# A minibinder against a Eubacteriales prophage protein

A phenylalanine on a loop is the landmark of this site on a prophage protein from Eubacteriales. Nearby lie strands bearing a tryptophan and another phenylalanine, and a helix bearing a histidine. The binder is a 76-residue minibinder that meets them with two helices.

Target sequence: MSFLINGVAVTAPKTFQVDLVDLDSDTTQRNAAGVLMRDRLRQMRKLQCEWGPLTTVEISTILHAVDPTSMPVTYPDPYAGSDQTRTFYAGDRTAPAFNFNSGQWLGLKFDLIEI

Starting binder: MDIEEMSDEQLASFLEQLLEFFLLLLEQGVEQFRANGGRFTRRERRNFRRAVRRTWAVIVRSRRELARQLARRRAQ

This is the structural model for those sequences.
Amino acid sequence: MSFLINGVAVTAPKTFQVDLVDLDSDTTQRNAAGVLMRDRLRQMRKLQCEWGPLTTVEISTILHAVDPTSMPVTYPDPYAGSDQTRTFYAGDRTAPAFNFNSGQWLGLKFDLIEI
Amino acid sequence: MDIEEMSDEQLASFLEQLLEFFLLLLEQGVEQFRANGGRFTRRERRNFRRAVRRTWAVIVRSRRELARQLARRRAQ
Repeated sequence: MSFLINGVAVTAPKTFQVDLVDLDSDTTQRNAAGVLMRDRLRQMRKLQCEWGPLTTVEISTILHAVDPTSMPVTYPDPYAGSDQTRTFYAGDRTAPAFNFNSGQWLGLKFDLIEI
Repeated sequence: MDIEEMSDEQLASFLEQLLEFFLLLLEQGVEQFRANGGRFTRRERRNFRRAVRRTWAVIVRSRRELARQLARRRAQ
């Protein structure tokens, strides 16, 4: 199993979840019988990533890897049954804080949203 | 990715990000010191000093490698 952001092997997330999100068109509606008439455009992935404790270099590496507008991400995909590489953009990052009792950065979390 | 495997553009960008986090670490150190009434515990001081030293070592190595790559480009 590999996890690469922009080709960079970053520290593995503590919590990693792959969501499969359906994109429906504006014509999705219920008919007169109340049956949902889906007009599905495509399926997309959303990766929820939360890291445990990180050194300054580790957290800098992660944030540098997601700095582009979008980037390829290689991740284990349970819906595909294998590692996948797809193009994502990073959502809003939580602000990390240095923990003086552990000597590590805590609280980095963001989503990766498929384009 | 090893520092030596980065292009000069990648390395410069990485160094900028690392320097931003180094500055943030120092700022948070000042803030913690003030919040503690002008002191650190032994553990806090050790952890902060170690984080500063380790981060600075990578900054120095990255800057040296960038300088080496740029010198080779000029020699072409």

All structures and effects here come from comparing computed predictions, and none is measured. Each variant is built on and compared with the template, the best design so far. Mutations always belong to the binder.

## The target helix

Problem: Binder E16 has no steady partner, while Q17 rests against target S60 and H64. Is predicted binding weaker or stronger with E16R/Q17I?

Solution: Stronger, and this variant becomes the template. R16 forms a salt bridge with target D67, and I17 adds target L63 and D67 to its neighbours. Binder Q10 gains a backbone hydrogen bond to H64, while F21 leaves S60. Charge pairing and better nonpolar packing are both plausible causes.

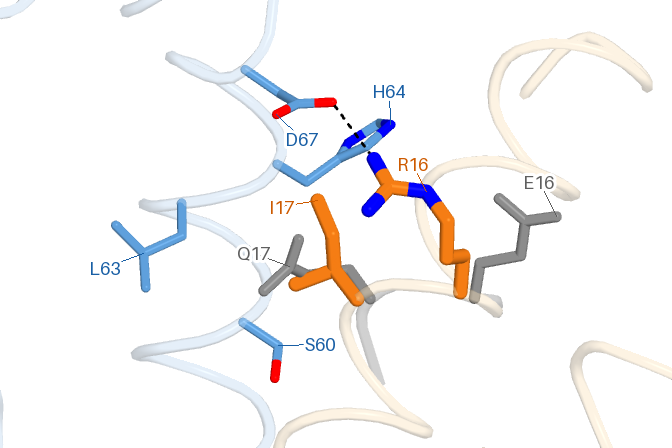
E16R/Q17I beside target S60, L63, H64 and D67, with old side chains gray, new ones orange and target residues blue. Throughout, dashed lines are the polar contacts of just the one model drawn; the text goes by what most predictions agree on, which may be fewer bonds.

## The aromatic patch

Problem: Binder L24 touches target W105, and Q32 touches target F100. Does L24A/Q32L weaken or strengthen the predicted grip?

Solution: It weakens it greatly, leaving no reliable placement for the binder. Alanine probably covers too little of the tryptophan, though the loss of polarity at 32 could also matter.

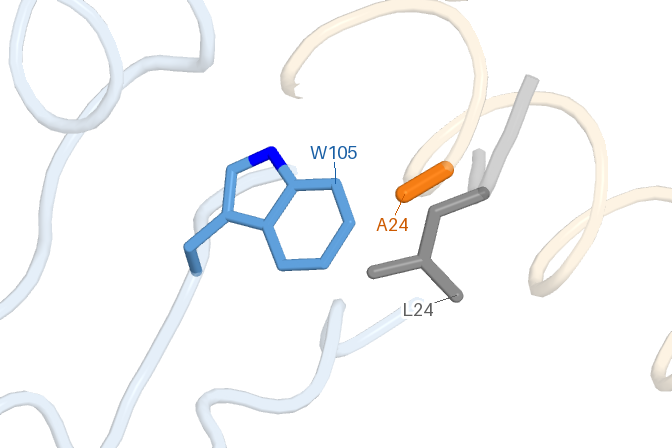
L24A near target W105, overlaid on the template's pose.

Problem: Binder L24 lies against target W105, and A51 against target F98. Would L24V/A51R be expected to bind more weakly than the template, or more strongly?

Solution: Far more weakly, most likely, and its position on the target becomes uncertain. Valine has less reach than leucine, and a long, charged arginine may not fit where alanine meets an aromatic ring.

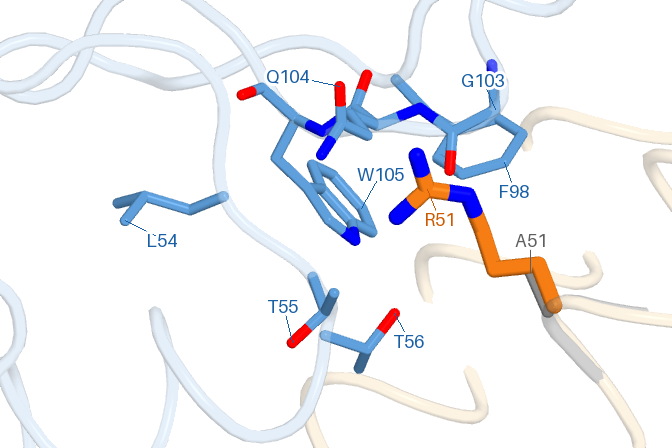
A51R, overlaid on the template's pose, near target T56, F98, G103 and W105.

## The two ends of the site

Problem: Binder Q10 makes a backbone hydrogen bond to target H64, and Q32 contacts target F100. Can Q10E/Q32H be regarded as beneficial for predicted binding?

Solution: Yes, and it becomes the template, retaining R16 and I17. E10 only grazes H64, while H32 keeps the F100 contact. Binder M1 reaches target T61, and Q28 leaves F100. Histidine's flat ring may suit the phenylalanine, but neither mutation is tested alone.

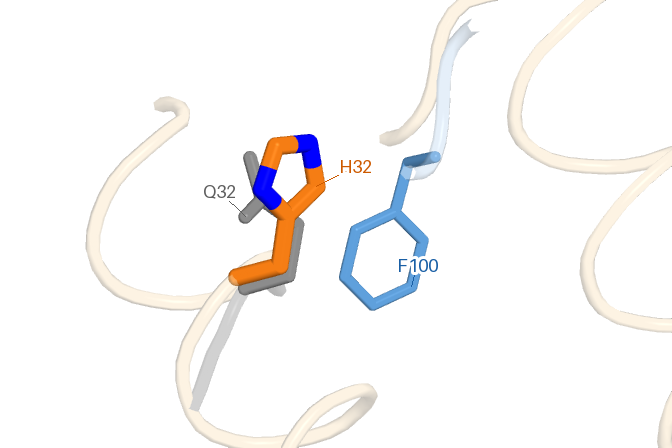
Q32H beside target F100.

Problem: Binder I17 sits among target S60, L63, H64 and D67, and E44 lies against target F100. How does I17E/E44R alter the modelled interaction?

Solution: It is sharply diminished, with no dependable binding arrangement. Glutamate at 17 would put a negative charge near target L63 and D67, probably a poor match for both. The charge reversal at 44 may add to the damage.

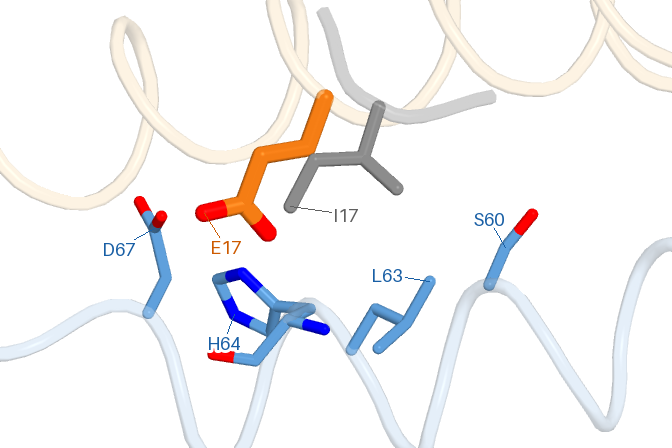
I17E, overlaid on the template's pose, among target S60, L63, H64 and D67.

Problem: Binder L18 touches target V57, while L66 has no lasting target contact. Does L18Y/L66I improve predicted binding?

Solution: No, it is predicted to bind worse. Y18 meets target S60 instead of V57, and I66 stays off the target. Binder F14 and I17 lose S60, and M1 loses T61, although L24 and Q28 gain target P96. The bulky tyrosine may displace its neighbours.

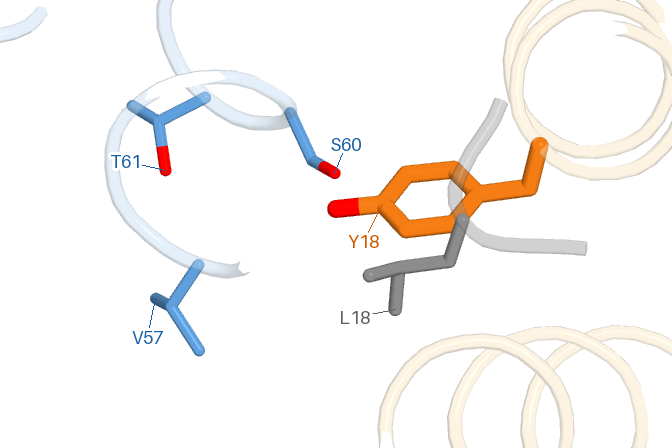
L18Y near target V57, S60 and T61.

Problem: Binder E10 brushes target H64, and F48 presses against target F100. Is predicted binding weaker or stronger with E10D/F48K?

Solution: Much weaker, and the binder finds no convincing position. F48K is the likelier cause, since it replaces a ring-to-ring contact with a charged chain, whereas E10D only shortens a peripheral residue.

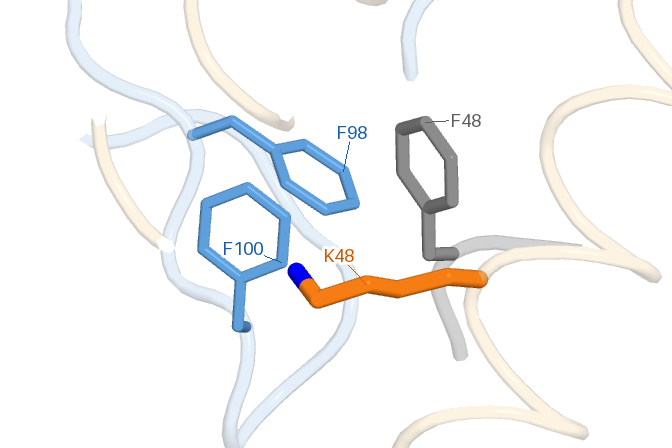
F48K, overlaid on the template's pose, near target F98 and F100.

## Along the binder's first helix

Problem: Binder I17 contacts target S60, L63, H64 and D67, and L25 contacts target F98 and W105. Does I17L/L25F weaken or strengthen the predicted grip?

Solution: It weakens it considerably. L17 keeps only L63 and H64. F25 retains both aromatic partners, but binder F40 loses target F100. Leucine's different branching may fit less well, and the larger ring at 25 may crowd the patch.

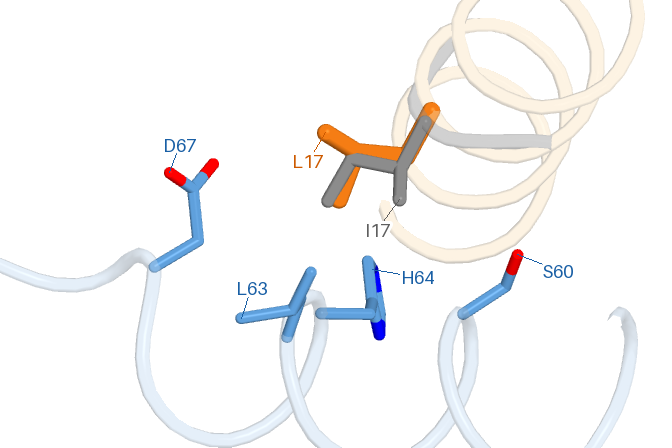
I17L beside target S60, L63, H64 and D67.

Problem: Binder Q28 hydrogen-bonds to the backbone of target F98 and touches W105, while E44 touches target F100. Would Q28F/E44Y be expected to bind more weakly than the template, or more strongly?

Solution: Far more weakly, most likely, with no trustworthy docking. Phenylalanine cannot supply glutamine's hydrogen bond, and both new rings may be too bulky. Aromatic surroundings do not guarantee room for more aromatics.

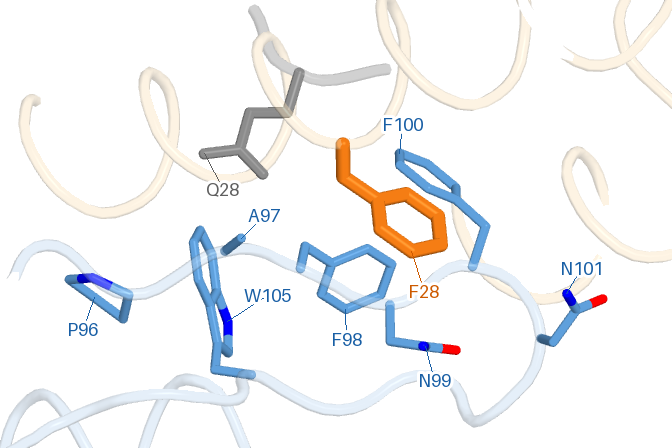
Q28F, overlaid on the template's pose, near target P96, F98, F100 and W105.

Problem: Binder F14 rests on target S60 and H64, and L25 on target F98 and W105. Can F14H/L25F be regarded as beneficial for predicted binding?

Solution: No, it is highly detrimental. H14 hydrogen-bonds to H64 but leaves S60, and F25 keeps its partners. Binder Q28 gains a bond to the target's P96 backbone, but I17 loses S60 and H64, and M1 loses T61. The new polar bonds apparently cannot replace the packing. L25F is again a suspect too.

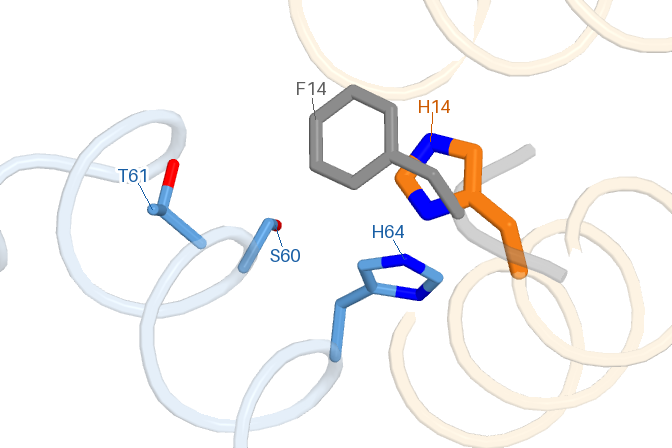
F14H beside target S60, T61 and H64.

Problem: Binder E10 skims target H64, and L25 contacts target F98 and W105. How does E10L/L25M alter the modelled interaction?

Solution: It leaves it about the same, so the template stays. L10 leans on H64 with a backbone hydrogen bond, and M25 keeps both partners. Gains for binder F14 and N47 come with losses for I17 and R43. Flexible methionine may fit where rigid phenylalanine struggles.

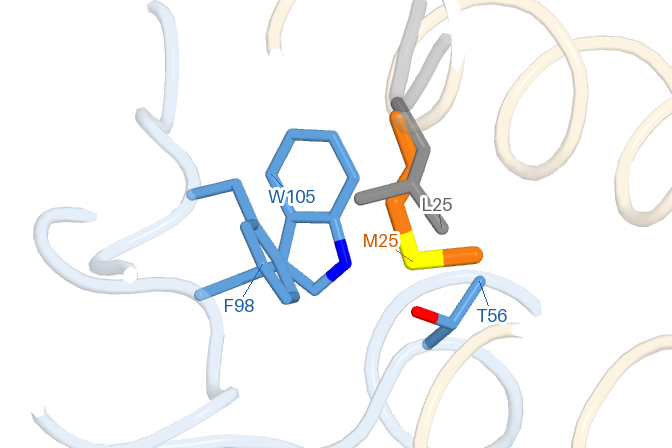
L25M near target T56, F98 and W105.

## The target loop and its surroundings

Problem: Binder H32 touches target F100, and R43 touches target N101. Does H32L/R43Q improve predicted binding?

Solution: No, it is predicted to bind far worse, without a well-defined placement. Leucine at 32 again accompanies a large loss, suggesting that this spot prefers some polarity. Glutamine may also be too short to replace arginine at N101.

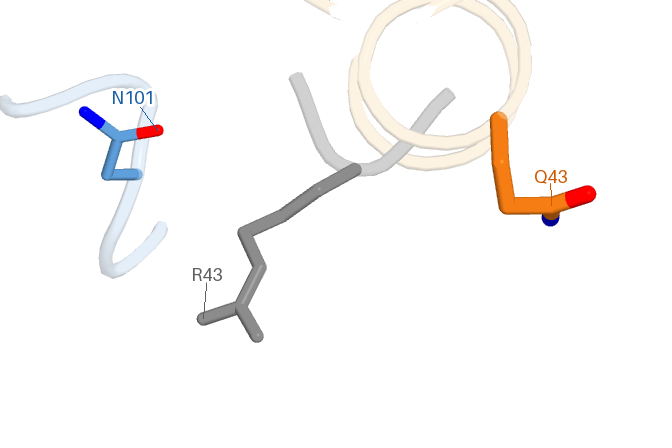
R43Q, overlaid on the template's pose, near target N101.

Problem: Binder E10 has only a faint contact with target H64, and L24 lies on target W105. Is predicted binding weaker or stronger with E10S/L24Y?

Solution: Neither, and the template is kept. S10 hydrogen-bonds to H64, while Y24 keeps W105 and bonds to the target's P96 backbone. The contacts do not explain why these additions bring no gain. Tyrosine seems to preserve coverage that alanine and valine may lack.

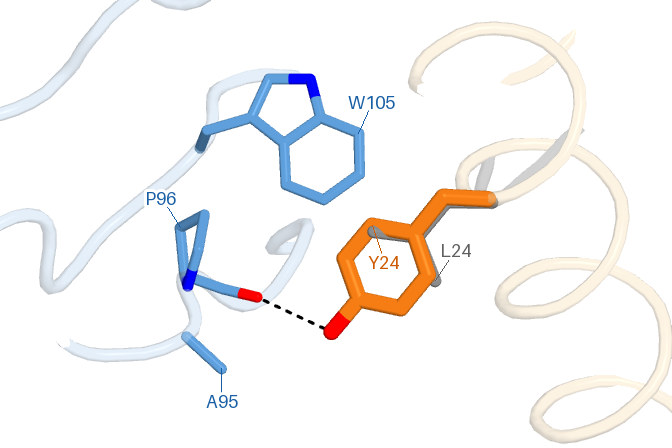
L24Y near target A95, P96 and W105.

Problem: Binder M6 grazes target H64, and E44 rests against target F100. Does M6S/E44Q weaken or strengthen the predicted grip?

Solution: It weakens it greatly, and the binder's placement becomes doubtful. Glutamine keeps glutamate's shape, so the contacts offer little explanation. The charge at 44 may matter, or M6 may support the binder's own fold.

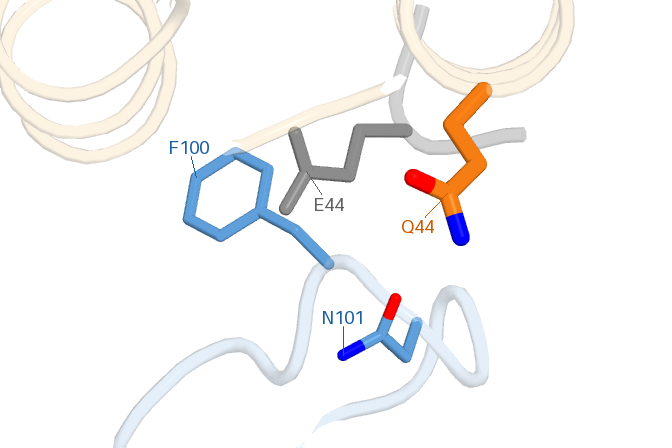
E44Q, overlaid on the template's pose, near target F100 and N101.

## The helix and loop contacts

Problem: Binder S13 hydrogen-bonds to target H64, and I17 nestles among target S60, L63, H64 and D67. Would S13V/I17W be expected to bind more weakly than the template, or more strongly?

Solution: More weakly, most likely. V13 gives up the hydrogen bond and touches D67, W17 keeps only L63, and binder F14 loses S60. Tryptophan is probably too large to settle as isoleucine does.

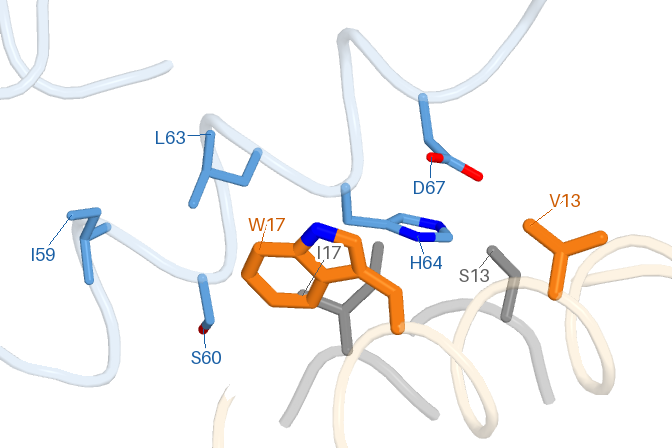
S13V/I17W near target S60, L63, H64 and D67.

Problem: Binder R43 contacts target N101, and E44 contacts target F100. Can R43K/E44L be regarded as beneficial for predicted binding?

Solution: No, it is strongly detrimental. K43 has no steady partner, and although L44 still touches F100, binder F40 no longer does. Keeping a positive charge at 43 and a contact at 44 is apparently not enough to preserve the arrangement around the loop.

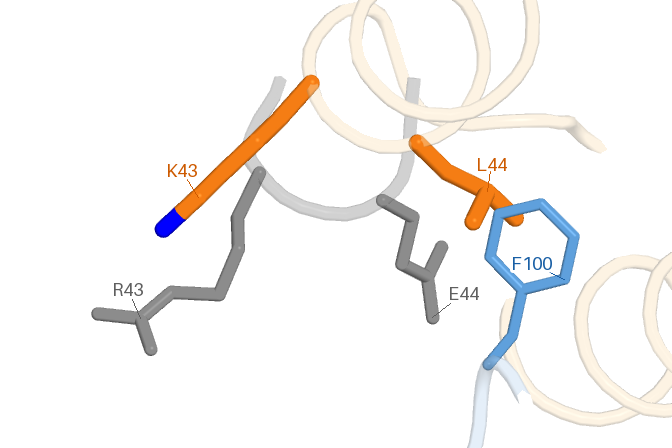
R43K/E44L near target F100, with the template overlaid on the variant's pose.

## What this target wants

The best design carries Q10E/E16R/Q17I/Q32H. It is predicted to bind far better than the start, with a confidently modelled interface.

Final binder: MDIEEMSDEELASFLRILLEFFLLLLEQGVEHFRANGGRFTRRERRNFRRAVRRTWAVIVRSRRELARQLARRRAQ

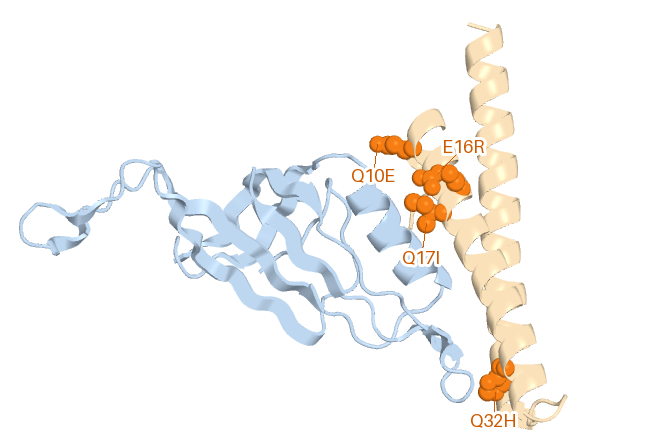
The whole final complex, with the target pale blue, the binder pale orange and the side chains that differ from the start as orange spheres.

Along the target helix, the predictions favor binder R16 opposite D67, a hydrogen-bonding S13 at H64, and nonpolar packing from F14, I17 and L18. Position 10 tolerates glutamate, leucine or serine.

At target F98 and W105, they favor leucine or tyrosine at binder position 24, leucine or methionine at 25, glutamine at 28 to bond with the backbone, and a small A51. Around target F100 and N101, they favor binder H32, R43, E44 and F48. Binder F21, F40 and N47 also carry contacts but are never varied.

The predictions argue against bulky rings at 17, 18, 25 and 28, short side chains at 24, leucine at 32, new charges at 17, 48 or 51, and replacing R43 or E44. Because every variant pairs two mutations, these preferences for single positions remain inferences.